The target was a PqqD family protein from Streptomyces.

Target sequence: MTYRLADGVTVAETDGGTVILDLRTGAYRLLNESGAAVLRHLTEHGAQGDAPARAIAELSARHPEAADAIPGDVHLVVRALLEAKVVERS

Starting nanobody (VHH) binder, numbered sequentially: QVQLVESGGGLAQAGGSLRLSCAASGRTSSRLRMAWFRQPPGKEREFVAAGGSDLLGTYYADSVKGRFTISRDNAKNTVYLQMNSLKPEDTAVYYCAALVVSDDDPSDYFTYWGQGTQVTVSS

Here is the predicted structure of the unmutated complex.
Amino acid sequence: MTYRLADGVTVAETDGGTVILDLRTGAYRLLNESGAAVLRHLTEHGAQGDAPARAIAELSARHPEAADAIPGDVHLVVRALLEAKVVERS
Amino acid sequence: QVQLVESGGGLAQAGGSLRLSCAASGRTSSRLRMAWFRQPPGKEREFVAAGGSDLLGTYYADSVKGRFTISRDNAKNTVYLQMNSLKPEDTAVYYCAALVVSDDDPSDYFTYWGQGTQVTVSS
Repeated sequence: MTYRLADGVTVAETDGGTVILDLRTGAYRLLNESGAAVLRHLTEHGAQGDAPARAIAELSARHPEAADAIPGDVHLVVRALLEAKVVERS
Repeated sequence: QVQLVESGGGLAQAGGSLRLSCAASGRTSSRLRMAWFRQPPGKEREFVAAGGSDLLGTYYADSVKGRFTISRDNAKNTVYLQMNSLKPEDTAVYYCAALVVSDDDPSDYFTYWGQGTQVTVSS
């Protein structure tokens, strides 16, 4: 499954984390480092494999103590980003 | 399989509060993740809130952020949705959802749905 950042949504890196600004609504969202990794994999061009699977693999390698929980958490974040129209399936 | 039972819906006045509960039973595990969705009259089901781990945090739809709070009692396998500052546009059937990730493929999962609980907010 491939994804892309929705039109009118922009992403900025700050000292406090990754910020999603929805220009359509003016809404402001802060992602922690792990949530930002999920977003990055969803919007990365040319990458091989399924984007949620890549995010799961990276986060599980960085956080082995949470590996059992990470797949479910990543799928919920992806669902939340789709429903907020931050990302779209492509 | 997982069974989900929602409770706590009903009628509220604008500005009021309600607290929804969803109890999970059956095949439950650390891989079970729970969320709230809602279906307003004549509209498609939409995401409301999801409780993640400490690693990924908690997520809310923009329309409810700051007013609704999701929480979990792990000992009871129960999630809650505290709904404050209710508005007429919050009127919907609220569904609890549980995601169960495939043992064989972590990119594959099933979604189980409760029967839903009606929330009606009058002006």

All structures and binding outcomes described here were computed, not measured.

The first variant carried L56R in the binder's CDR2. The starting design could not be placed reliably on the target, so Leu56 had no assignable contacts. Predicted binding was reduced. The arginine variant's position was equally uncertain, leaving no structural explanation, and the starting design remained the parent sequence.

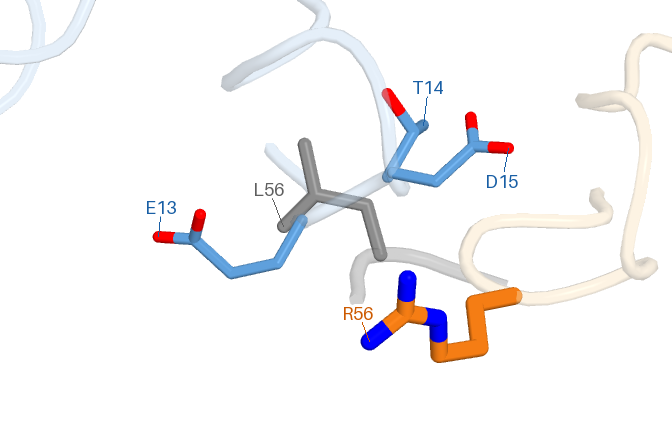
L56R near target Glu13, Thr14 and Asp15, with the earlier binder superimposed on the variant's pose (old side chain gray, new orange, target residues blue). Each close-up shows one of several predicted models, with close polar atoms joined by dashes; only those that persist from model to model count as bonds in the text.

G52L added a side chain to CDR2 where the glycine likewise had no assignable contacts. Predicted binding improved, and this variant became the parent sequence. Leu52 rested against Asp73 and Leu76 on a target helix, where its nonpolar bulk probably helped define a docking position.

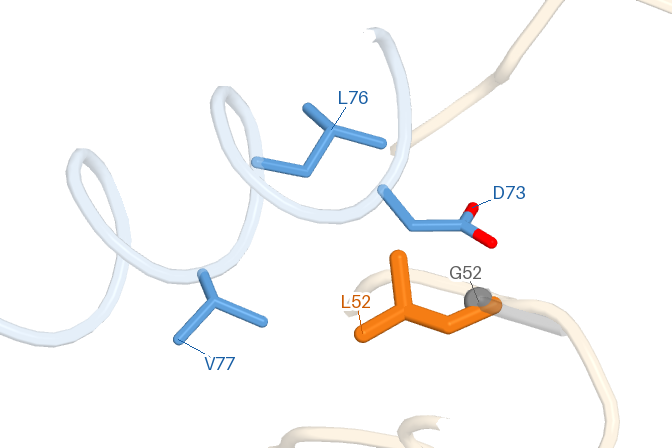
G52L with target Asp73, Leu76 and Val77.

In CDR3, L99Y replaced a leucine that touched target His75 and Leu76. The substitution reduced predicted binding. No dependable pose emerged, perhaps because a rigid ring fitted this helix surface less well than a branched aliphatic chain.

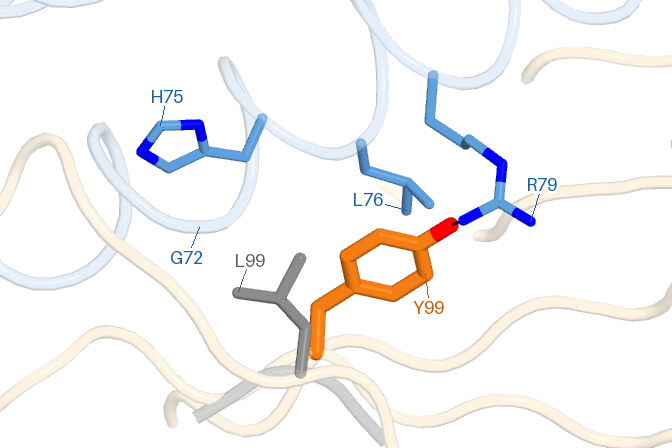
L99Y with target Gly72, His75, Leu76 and Arg79.

L56G removed the binder side chain that now lay against target Ser34, Asp73 and Val77. Predicted binding was sharply reduced. The complex lost its defined arrangement, suggesting that Leu56 had been an anchor, although glycine may also have loosened the loop.

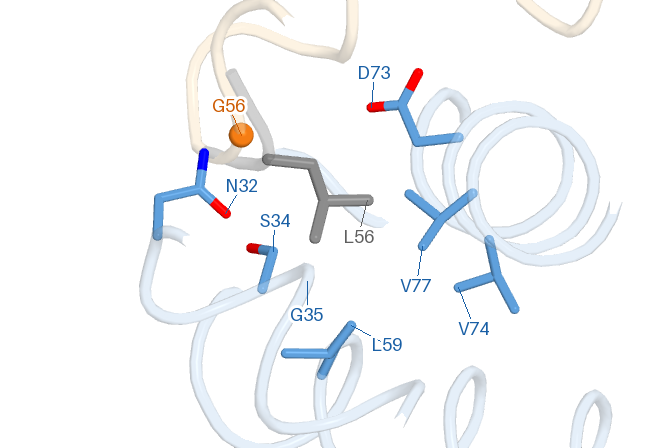
L56G with target residues including Ser34, Asp73 and Val77.

L56Y and G57P were introduced together, replacing the same leucine and a neighboring glycine that had no consistent target contact. The pair greatly reduced predicted binding. The binder could no longer be positioned with confidence. Either the larger, hydroxyl-bearing ring or proline's restriction of the backbone could have been responsible.

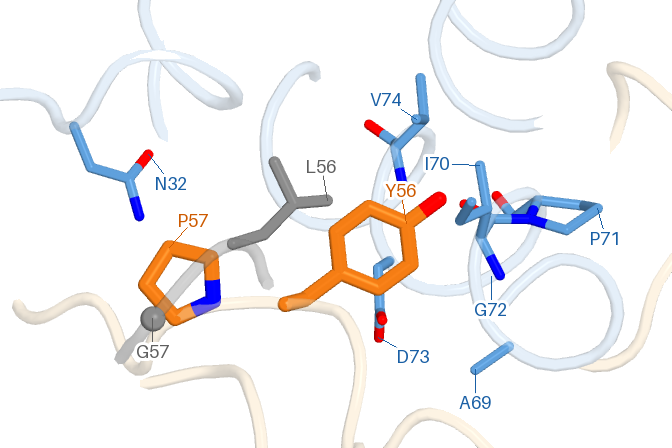
L56Y and G57P superimposed on the parent's pose, with target residues including Asn32, Ile70, Asp73 and Val74.

L52K and L56E put charges in place of two CDR2 leucines, which between them touched target Ser34, Asp73, Leu76 and Val77. A large reduction in predicted binding followed. The docking became uncertain. Burying charges is costly, and Glu56 might also have repelled target Asp73, but the two effects were not separated.

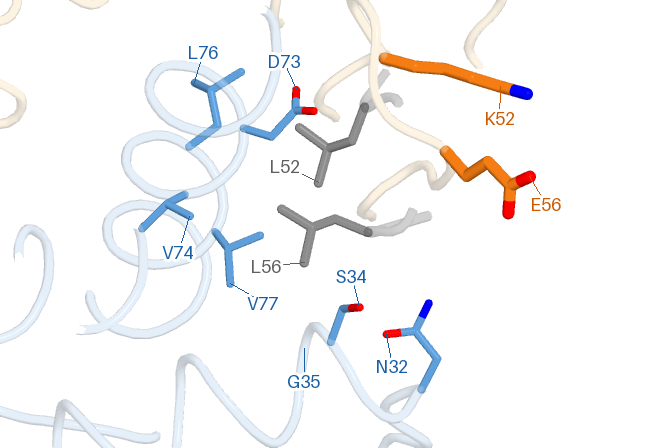
L52K and L56E superimposed on the parent's pose, with target residues including Ser34, Asp73, Leu76 and Val77.

L56Y was then made alone, again replacing the leucine beside target Ser34, Asp73 and Val77. Predicted binding was strongly reduced. The pose was again unresolved, so tyrosine was disruptive even without Pro57. Its size or its hydroxyl may have been hard to accommodate.

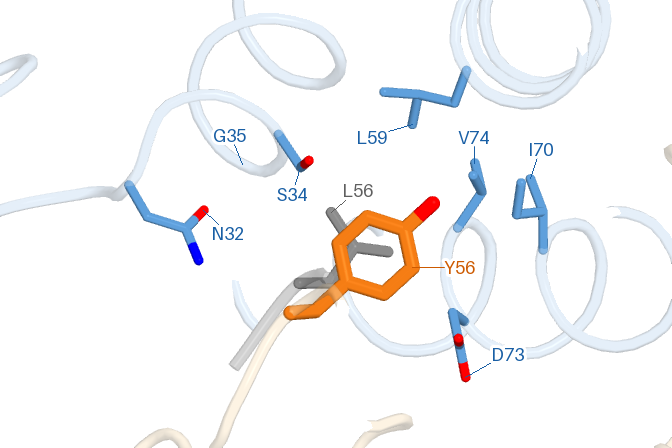
L56Y with target residues including Ser34, Gly35, Leu59 and Asp73.

Y109S removed a CDR3 ring that leaned on target His75. This markedly reduced predicted binding. No reliable placement remained, plausibly because serine was too small to cover the histidine or support the shape of CDR3. The parent sequence still carried only G52L.

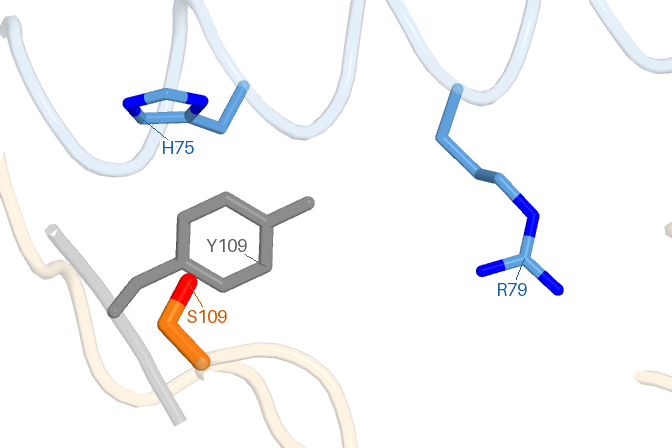
Y109S with target His75 and Arg79.

L56F exchanged the leucine contacting target Ser34, Asp73 and Val77 for phenylalanine. Predicted binding was improved, and the substitution was kept. Phe56 retained those partners and also reached target Gly35, Val38, Leu59 and Val74. Binder Leu55 traded packing against target Ser34 for a backbone hydrogen bond to it, while binder Ala50 and Tyr59 lost contact with target Leu76 and Ala80, respectively. The ring appeared to fill a largely hydrophobic pocket, which suggested that tyrosine's problem had been its hydroxyl.

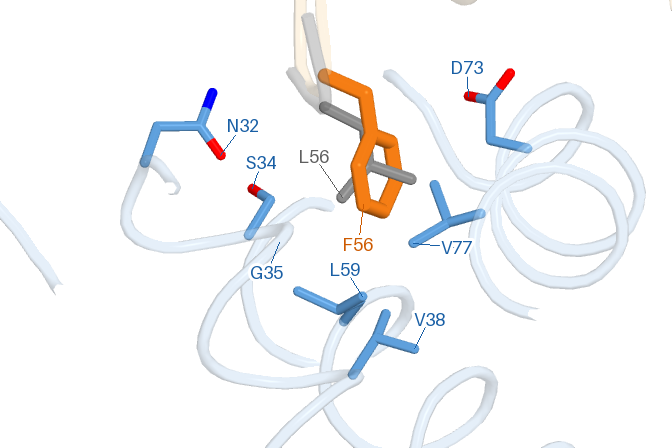
L56F with target residues including Ser34, Gly35, Val38, Leu59, Asp73 and Val77.

L52S shortened the binder side chain lying on target Asp73 and Leu76. Predicted binding was greatly reduced. Ser52 made no lasting contact, and binder Phe56 lost target Val74, although binder Ala50 regained Leu76. Like the original glycine, serine was probably too small to cover this patch.

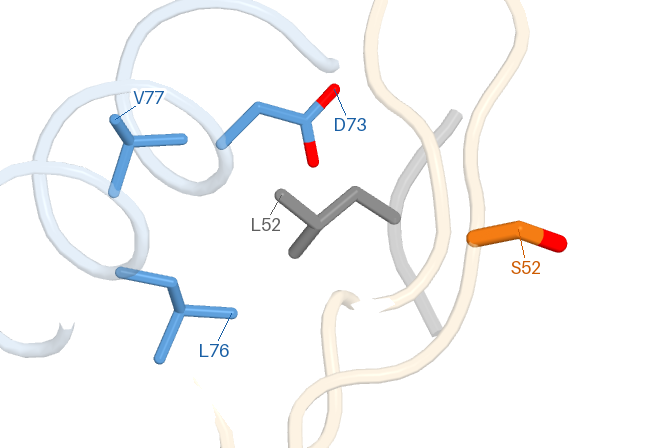
L52S with target Asp73, Leu76 and Val77.

T111Y altered a CDR3 threonine that had no regular contact with the target. The result was a large improvement in predicted binding, and T111Y joined G52L and L56F in the parent sequence. Tyr111 reached target Leu76 and binder Tyr59 recovered target Ala80, while binder Phe56 and Leu99 lost Val74 and His75, respectively. Added nonpolar cover over target Leu76 may have contributed.

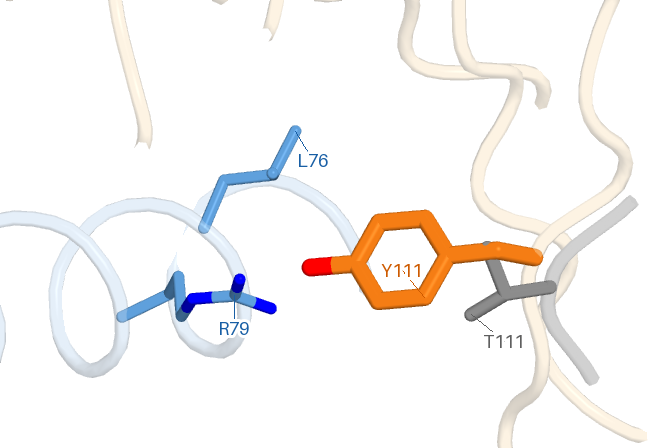
T111Y with target Leu76 and Arg79.

L52Y and Y59I were combined in CDR2, where Leu52 touched target Asp73 and Leu76, and Tyr59 spanned target Leu31, Val77 and Ala80. Together they sharply reduced predicted binding. Tyr52 found no stable partner and Ile59 kept only Val77. Contact with target Leu76 was lost by binder Tyr111 and gained by Ala50. Both positions seemed to fit less well, but neither could be blamed alone.

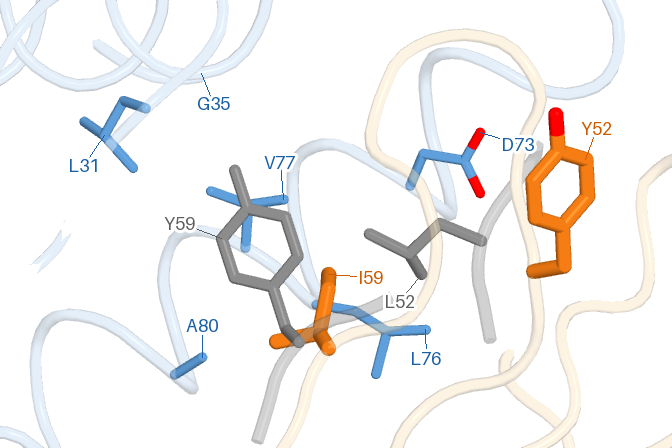
L52Y and Y59I with target residues including Leu31, Asp73, Leu76, Val77 and Ala80.

L99H replaced the CDR3 leucine that, in this parent sequence, touched target Leu76. Predicted binding was substantially reduced. His99 contacted both His75 and Leu76, and binder Leu55 and Phe56 picked up target Ser34 and Val74. However, binder Phe47 lost its backbone hydrogen bond to target Glu83, and binder Pro106 left target Pro71. As with tyrosine, a polar ring may have sat poorly here, shifting the wider interface.

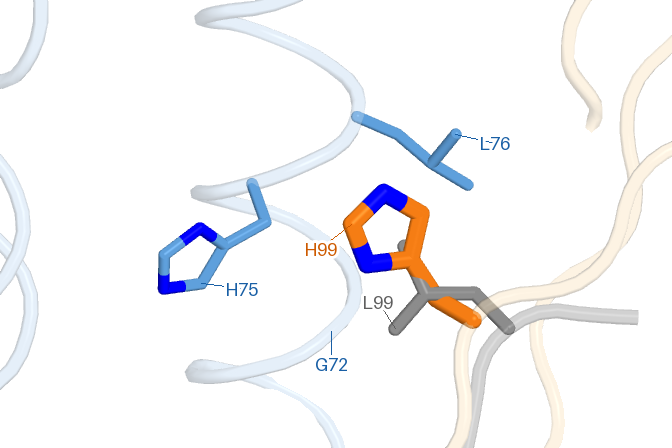
L99H with target Gly72, His75 and Leu76.

S53Y changed a CDR2 serine that hydrogen-bonded to target Asp73 through both backbone and side chain. Predicted binding was reduced. Tyr53 held no persistent contact, and binder Asp54 now lay close to target Asp73. Lost hydrogen bonds and repulsion between the carboxylates were plausible causes.

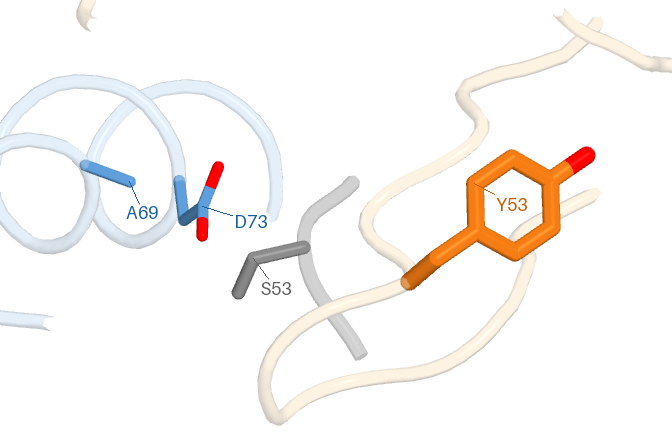
S53Y with target Ala69 and Asp73.

S53Y was next paired with D54P, replacing the same hydrogen-bonding serine and an aspartate that made no steady contact in the parent sequence. This combination improved predicted binding, and both substitutions were carried forward. Tyr53 and Pro54 only grazed target Asp73 and Ala66, respectively. Binder Ser30 gained a hydrogen bond to target Asp68 and Phe56 recovered target Val74, although binder Lys65 approached the like-charged target Arg29. Binder Arg33 and Tyr111 lost target Leu76, and Pro106 lost target Pro71. D54P thus more than offset the cost of S53Y, perhaps by removing the repelling charge or stiffening the loop, but it was not tested alone.

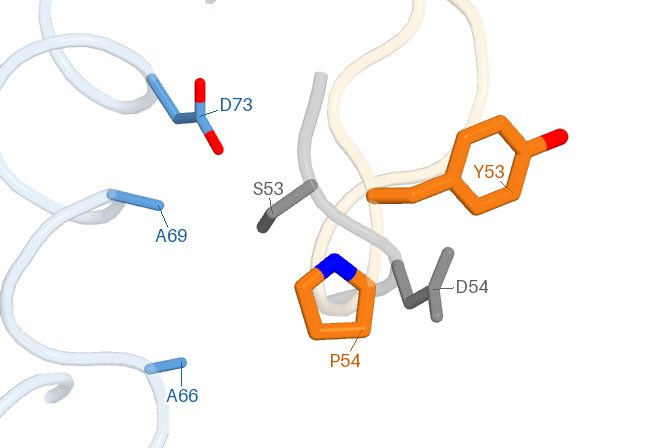
S53Y and D54P with target Ala66, Ala69 and Asp73.

F56H and V101A changed the binder ring in the pocket lined by target Val38, Leu59, Val74 and Val77, and a CDR3 valine touching target Pro71. Predicted binding was strongly reduced. The variant had no well-defined pose. Histidine may have been too polar for the pocket and alanine too short to reach Pro71, though their contributions were not distinguished.

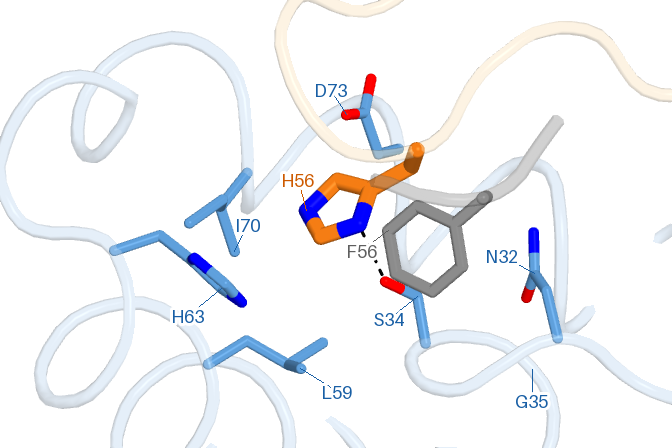
F56H with target residues including Ser34, Gly35, Leu59 and Asp73.

The best design overall carried G52L, S53Y, D54P, L56F and T111Y. Its predicted binding was greatly improved over the start, and its interface was modelled with confidence.

Final sequence: QVQLVESGGGLAQAGGSLRLSCAASGRTSSRLRMAWFRQPPGKEREFVAAGLYPLFGTYYADSVKGRFTISRDNAKNTVYLQMNSLKPEDTAVYYCAALVVSDDDPSDYFYYWGQGTQVTVSS

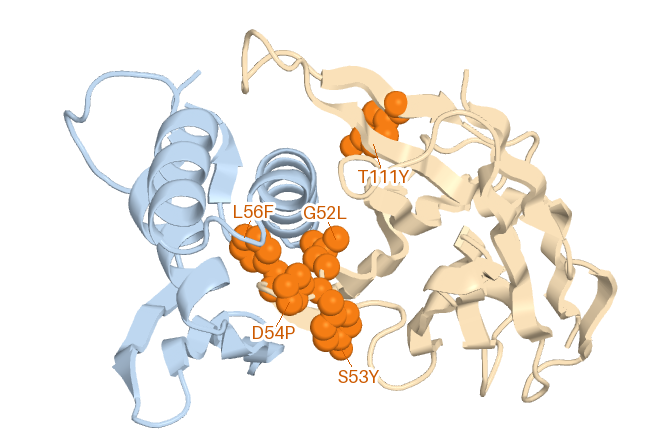
The final complex, with the target pale blue, the binder pale orange and side chains differing from the start as orange spheres.

The predictions favored nonpolar cover of the target helix running through Asp73, Leu76 and Val77, and of the pocket beside it. On the binder, this meant phenylalanine at position 56 in the pocket, leucine at 52 and 99 against target Leu76, and tyrosine at 109 against target His75. Binder Tyr59 and Val101 extended the packing but were changed only in paired substitutions. Tyrosine was favored at 111, although its contact did not persist in the final model, and at 53 only together with Pro54.

Polar contacts in the final model included salt bridges from binder Arg33 and Asp62 to target Asp73 and Arg29, and backbone hydrogen bonds from binder Leu55 to target Asn32 and Ser34. These binder positions were not varied. The predictions argued against glycine or polar and charged side chains at 56, including tyrosine, against polar rings at 99, against shortening 52 or 109, and probably against placing an acidic group beside target Asp73.